# Editing a nanobody against CutA

Target, the divalent-cation tolerance protein CutA from the PVC group: MLKLIQTTVAEAQQAEQLARRIIERSLAACVQMVPIRSTYRWQGAIEQSAEVLLLMKTSEARATALMQFLADEHPYEVPEIVATDLTDVSEPYAAWVADQTEKDGVHT

Starting nanobody (VHH): QVQLQESGGGLVQAGGSLRLSCAASGNISSRSSMGWYRQAPGKEREFVAAISYSGMTSYADSVKGRFTISRDNAKNTVYLQMNSLKPEDTAVYYCASQNRKYWGQGTQVTVSS

Folding the sequences together gives this model.
Amino acid sequence: MLKLIQTTVAEAQQAEQLARRIIERSLAACVQMVPIRSTYRWQGAIEQSAEVLLLMKTSEARATALMQFLADEHPYEVPEIVATDLTDVSEPYAAWVADQTEKDGVHT
Amino acid sequence: QVQLQESGGGLVQAGGSLRLSCAASGNISSRSSMGWYRQAPGKEREFVAAISYSGMTSYADSVKGRFTISRDNAKNTVYLQMNSLKPEDTAVYYCASQNRKYWGQGTQVTVSS
Repeated sequence: MLKLIQTTVAEAQQAEQLARRIIERSLAACVQMVPIRSTYRWQGAIEQSAEVLLLMKTSEARATALMQFLADEHPYEVPEIVATDLTDVSEPYAAWVADQTEKDGVHT
Repeated sequence: QVQLQESGGGLVQAGGSLRLSCAASGNISSRSSMGWYRQAPGKEREFVAAISYSGMTSYADSVKGRFTISRDNAKNTVYLQMNSLKPEDTAVYYCASQNRKYWGQGTQVTVSS
């Protein structure tokens, strides 16, 4: 079972560094970064900010470790860290994700 | 009621060094990420460096290898060590916390050739 994990950060450079560290630790096979705008209420006013959305594809075995890593390393105090199941995945992609997220760090 | 106070700016010759400090107080969480931005005359504000509570750092390409960000979590203070300074580093340097909701007043850094 593959997992999609999402978070947001303020700057592209923060997203790039976080993504690099996630891949280096085999916590995800892929980190996709998407510029977004967020609208929310803050202190009685509706505000808007530019952010970067990170979409992370990982194995079920690594999902909890990835979420913990994000909680520990995230630049926000209360970060968006959410996960969803990927129920339908092509077999070659699922195998590749499993290979890239092996805890021992051997990748081919 | 978040207050960010920068210090350590000044005039320095090219190739020199400066160390900036940013002390945070008020309602800001001690676990917040903190960072530095800069704005040169006639340019948009640009990202310089950020550090998470756990010490993960991010840098703009233009300063990587020359600048080092660090933090003292007990003092809720962030430092920017700026080495090998160039005239192009001349700017007002701003401290920011969290998702850029809180800003300091800025400190001037001027690098003479």

The site on CutA included a helical face (Q13, Q14, Q17, L18, R21, D72, E73), loop residues (A10, E11, P75 to V78) and strand residues such as Y40, W42 and E47. The nanobody's CDR2 lay against the helices, CDR1 met P75 and E77, and CDR3 reached across the loops and strands. Numbering is sequential along each chain and follows no antibody scheme.

All structures were computed, and each verdict on binding is a prediction from the modeled interface, not a measurement.

## CDR2 and the helical face

The first design made the edit S58→I in the starting nanobody, where the serine rested against target Q14. The predicted effect was negative. No reliable pose emerged, so the isoleucine's contacts were unknown, though a branched side chain may have been too bulky so near the helix.

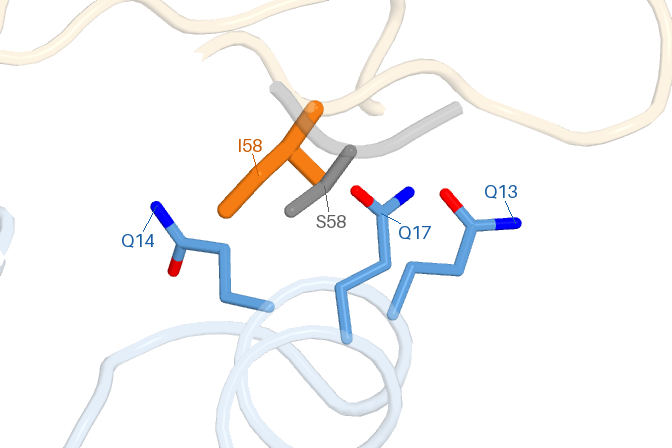
S58→I, with the old side chain in gray, the new one in orange and target Q13, Q14 and Q17 in blue. Dashes in these pictures mark polar contacts in a single prediction; the text follows the consensus of the predictions, so the two can differ.

S58→A replaced the same serine beside target Q14. This design was expected to be a stronger binder and became the running best. The alanine touched both Q13 and Q14, suggesting that a methyl group fitted against these glutamines better than a polar or bulkier side chain.

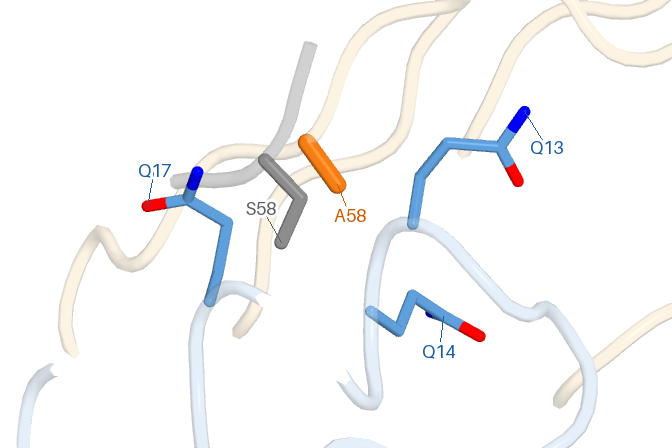
S58→A beside target Q13, Q14 and Q17.

With A58 in place, S54→N changed a serine that hydrogen-bonded to target E73. The edit was predicted to weaken binding. The asparagine bonded to the backbone of target D72 instead, while binder K101 lost its contacts with target Y40 and settled against E47. Giving up the bond between hydroxyl and carboxylate was a plausible cost.

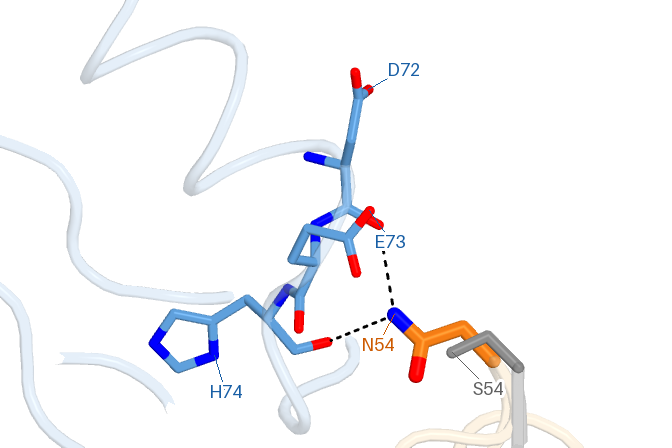
S54→N with target D72, E73 and H74, the old binder laid onto the new pose.

A58→Y put an aromatic ring where the alanine met target Q13 and Q14. The result was expected to be a weaker binder. The tyrosine reached target Q14, Q17, L18 and R21 and hydrogen-bonded to E73, and its neighbors gained some packing. However, binder S33 lost its backbone bond to P75, binder S54 its bond to E73, and binder A50 its contact with Q14. The ring apparently made room for itself at the expense of more useful interactions.

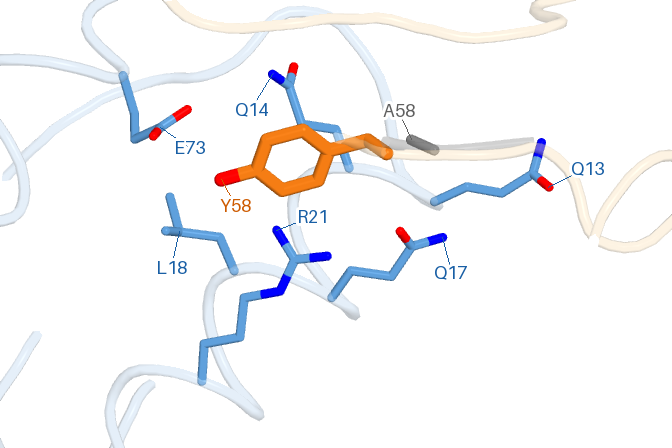
A58→Y among target Q13, Q14, Q17, L18, R21 and E73.

S54→Y returned to the serine bonded to target E73, and its predicted effect was negative. The tyrosine lay against D72 and E73 without that hydrogen bond. Both replacements at 54 had lost the bond, which pointed to a short hydroxyl side chain having the reach that suited E73.

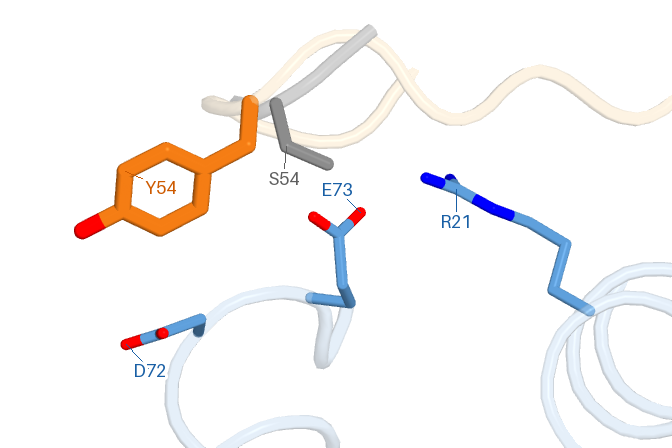
S54→Y near target R21, D72 and E73.

In the running best, binder M56 lay across target Q17, L18 and R21. M56→Y was predicted to weaken binding greatly. The variant could not be placed with confidence, so the reason was uncertain, but flexible methionine can follow a helix surface in ways that a rigid ring cannot.

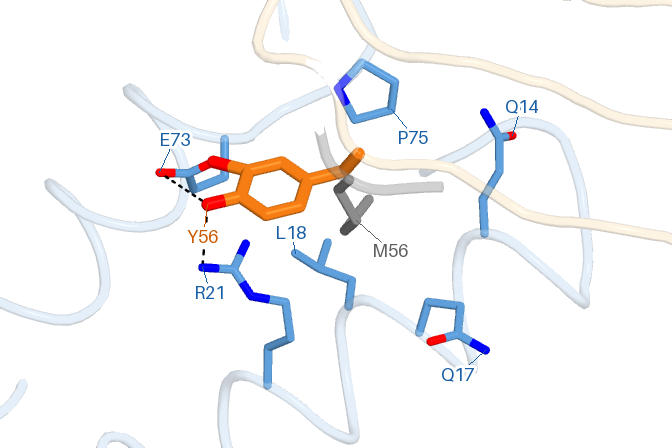
M56→Y with target Q14, Q17, L18, R21, E73 and P75.

Y59→A removed a ring that only grazed target Q13. Predicted binding was essentially unchanged, and the edit was not kept. The alanine was equally peripheral, so this side chain probably contributed little to the interface.

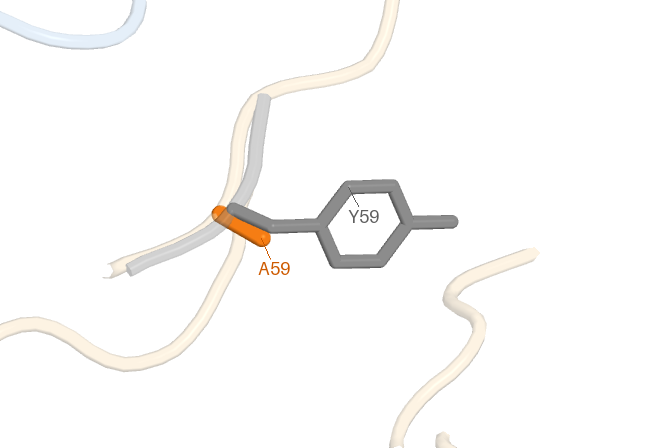
Y59→A, with no target residue close enough to be drawn.

## CDR3 and CDR2 at the loops and helix

N99→G removed a CDR3 side chain that sat against target A10 and Y76. The predicted effect was about neutral, and the running best kept N99. Glycine made only faint contact with those residues, while binder R100 gained a hydrogen bond to the A10 backbone. The gain may have offset the lost packing.

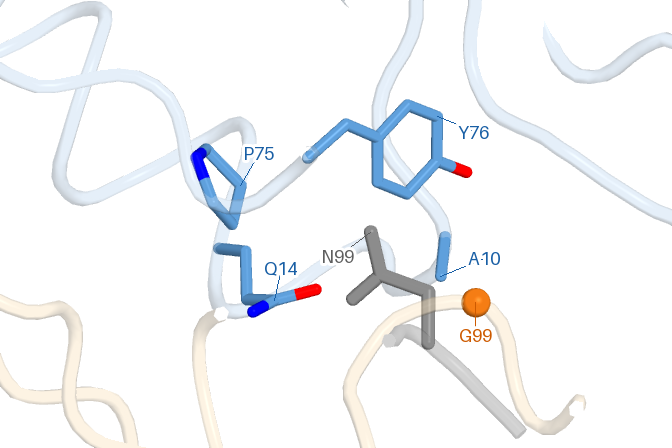
N99→G beside target A10, Q14, P75 and Y76.

Back in CDR2, A58→G took away the methyl group touching target Q13 and Q14. This design was expected to be a much weaker binder, and it gave no dependable pose. Lost packing and a looser backbone could both have contributed. Together with the serine, isoleucine and tyrosine results, this suggested a narrow size preference centered on alanine.

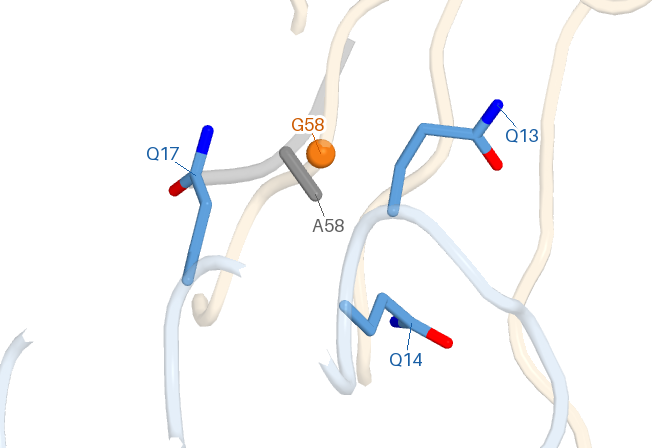
A58→G beside target Q13, Q14 and Q17.

N99→M swapped the asparagine against target A10 and Y76 for a longer, nonpolar residue. The predicted effect was strongly negative. There was no trustworthy pose, and thus no contacts to explain why methionine fared so much worse than glycine.

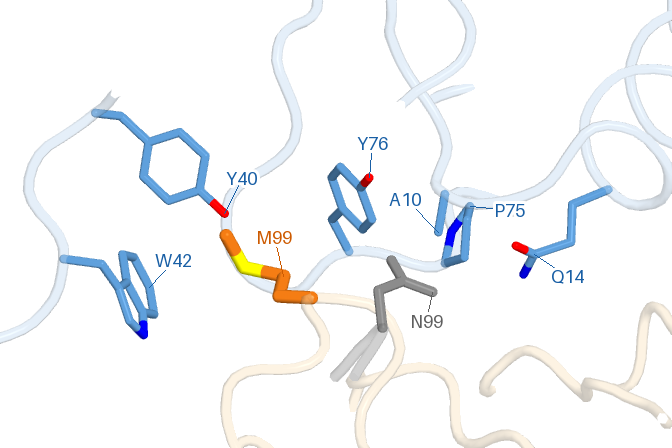
N99→M with target A10, Q14, Y40, W42, P75 and Y76.

## CDR1 and the stretch around P75

R31→L changed a CDR1 arginine that lightly brushed target A71 and D72. It was predicted to weaken binding sharply, and the binder's placement was left uncertain. Such slight contacts did not explain the loss. The arginine may have supplied longer-range attraction to this acidic patch or helped shape its own loop.

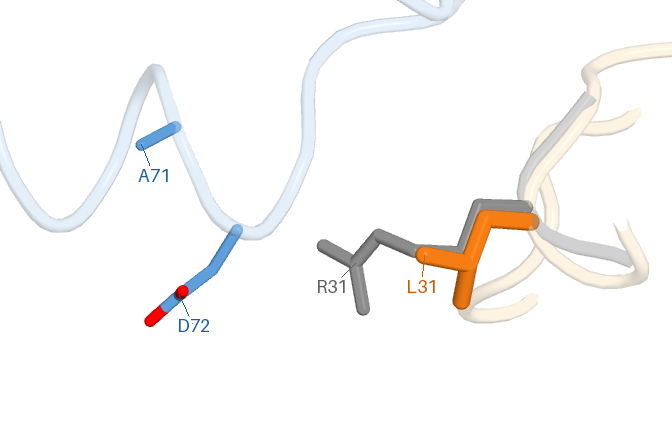
R31→L near target A71 and D72, the variant laid onto the earlier design's pose.

S33→T added a methyl group to a residue that touched target P75 and shared a backbone-to-backbone hydrogen bond with it. The design was expected to be a weaker binder. Threonine kept both interactions and even added a hydrogen bond to the P75 backbone, so the contacts did not account for the outcome. The space may simply have suited a smaller residue.

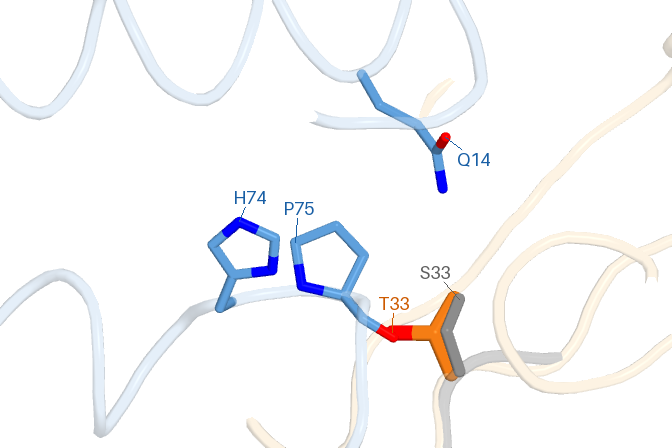
S33→T with target Q14, H74 and P75.

## CDR3 and CDR1 across the loops and strands

Q98→G removed a CDR3 side chain that, in the running best, only skimmed target W42 and E77. The edit was predicted to strengthen binding and joined A58 in the running best. Glycine itself made only marginal contact with target A10, P75 and Y76, but binder R100 now lay against A10 and hydrogen-bonded to its backbone. The benefit was probably indirect, with a more pliable loop letting R100 settle in.

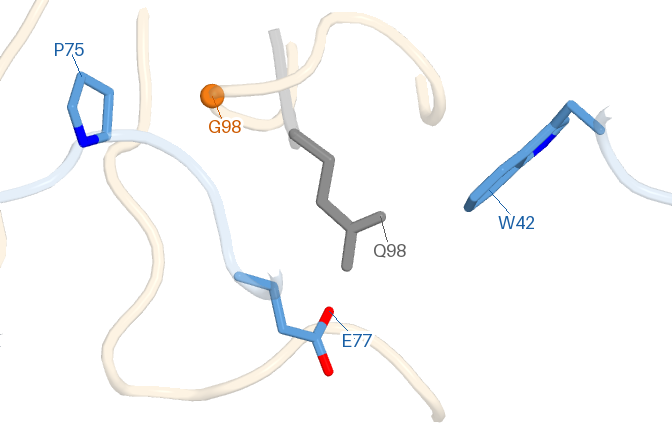
Q98→G near target W42, P75 and E77.

R100→F replaced that arginine, which touched target A10, bonded to the backbones of target A10 and A50, and formed a salt bridge with E11. The predicted effect was large and negative. Phenylalanine merely rested against A10 and Q14. Its ring has neither charge nor hydrogen-bond donors, and the loss of that polar network was the likely cause.

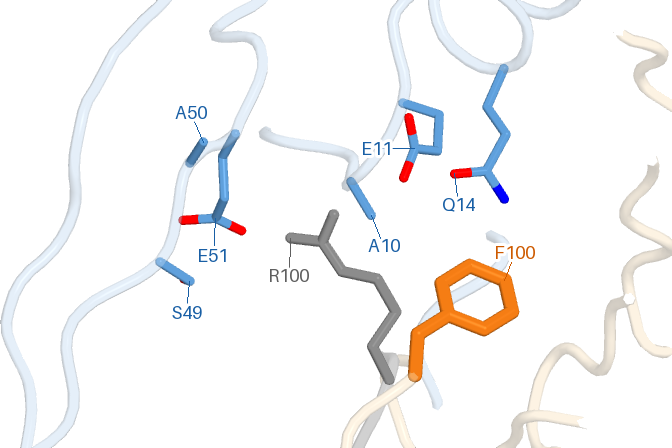
R100→F among target A10, E11, Q14, S49, A50 and E51.

In CDR1, S29→T altered a serine that leaned on target E77. Predicted binding stayed about the same, so S29 remained. The threonine had no consistent contact with the target, which implied that this touch on E77 mattered little.

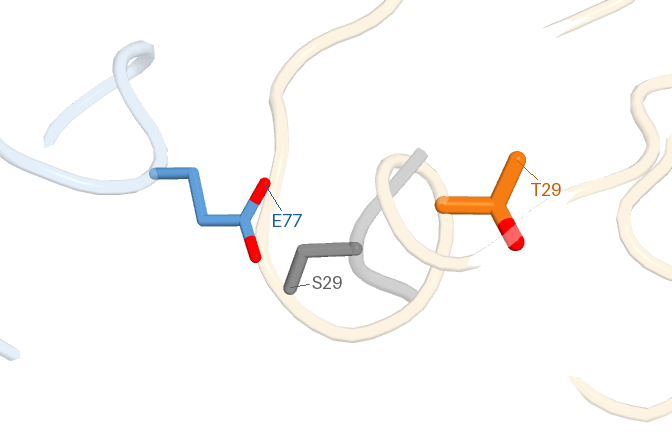
S29→T with target E77.

S33→Y placed a ring at the position that contacted target P75 and paired with its backbone. This edit was predicted to weaken binding. Tyrosine touched target Q14 and P75, but the backbone bond disappeared, as did the contact between binder A50 and Q14. As with threonine, extra bulk seemed unwelcome, here perhaps pushing the backbones apart.

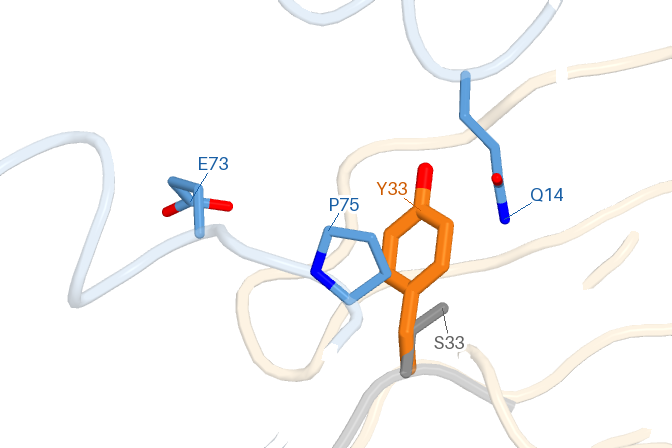
S33→Y beside target Q14, E73 and P75.

N99→R changed an asparagine that, with G98 next to it, rested on target Y76. The design was expected to be a stronger binder and became the running best. Arginine lay against target W42 and Y76 and hydrogen-bonded to the V78 backbone. Binder K101 traded its contacts with Y40 and its packing against W42 for bonds to the backbones of W42 and Q43, and binder S33 gained a bond to the P75 backbone.

Arginine can lie along aromatic rings while donating hydrogen bonds from its tip, which may explain why it differed from methionine. Methionine was tried before G98 was present, however, so the comparison was imperfect.

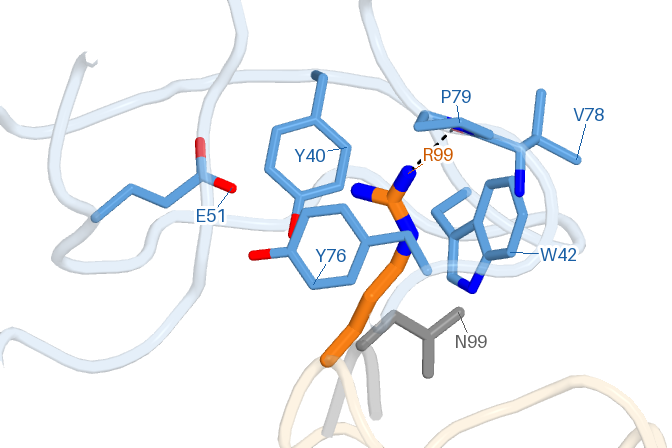
N99→R with target Y40, W42, E51, Y76, V78 and P79.

## The whole interface

The best design overall carried S58→A, Q98→G and N99→R. It had a confidently modeled interface and was expected to be a much stronger binder than the starting nanobody.

Final sequence: QVQLQESGGGLVQAGGSLRLSCAASGNISSRSSMGWYRQAPGKEREFVAAISYSGMTAYADSVKGRFTISRDNAKNTVYLQMNSLKPEDTAVYYCASGRRKYWGQGTQVTVSS

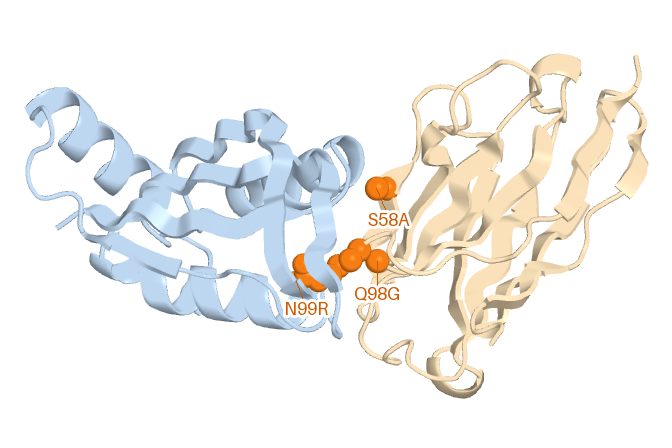
The final complex, with the target in pale blue, the binder in pale orange and the side chains that differ from the start as orange spheres.

Against CutA's helices, the predictions favored compact or flexible binder side chains: alanine at 58 against Q13 and Q14, methionine at 56 along Q17, L18 and R21, and serine at 54 bonded to E73. In CDR1 they favored a small serine at 33, paired with the backbone of target P75, and arginine at 31 despite its slight contact.

Across the loops and strands, they favored glycine at 98 followed by long, positively charged residues. Binder R99 met target W42, Y76 and V78, while R100 held E11 and nearby backbone. Binder K101 formed a salt bridge with target E47, and framework Y37 and F47 contacted E11, although no edit tested these positions.

The predictions argued against aromatic rings at binder positions 33, 54, 56, 58 and 100, and against threonine at 33, asparagine at 54, glycine or isoleucine at 58, leucine at 31 and methionine at 99. Positions 29 and 59 tolerated the edits tried. Overall, the models favored preserving the hydrogen bonds to E73 and the target's backbone over adding bulk for wider contact.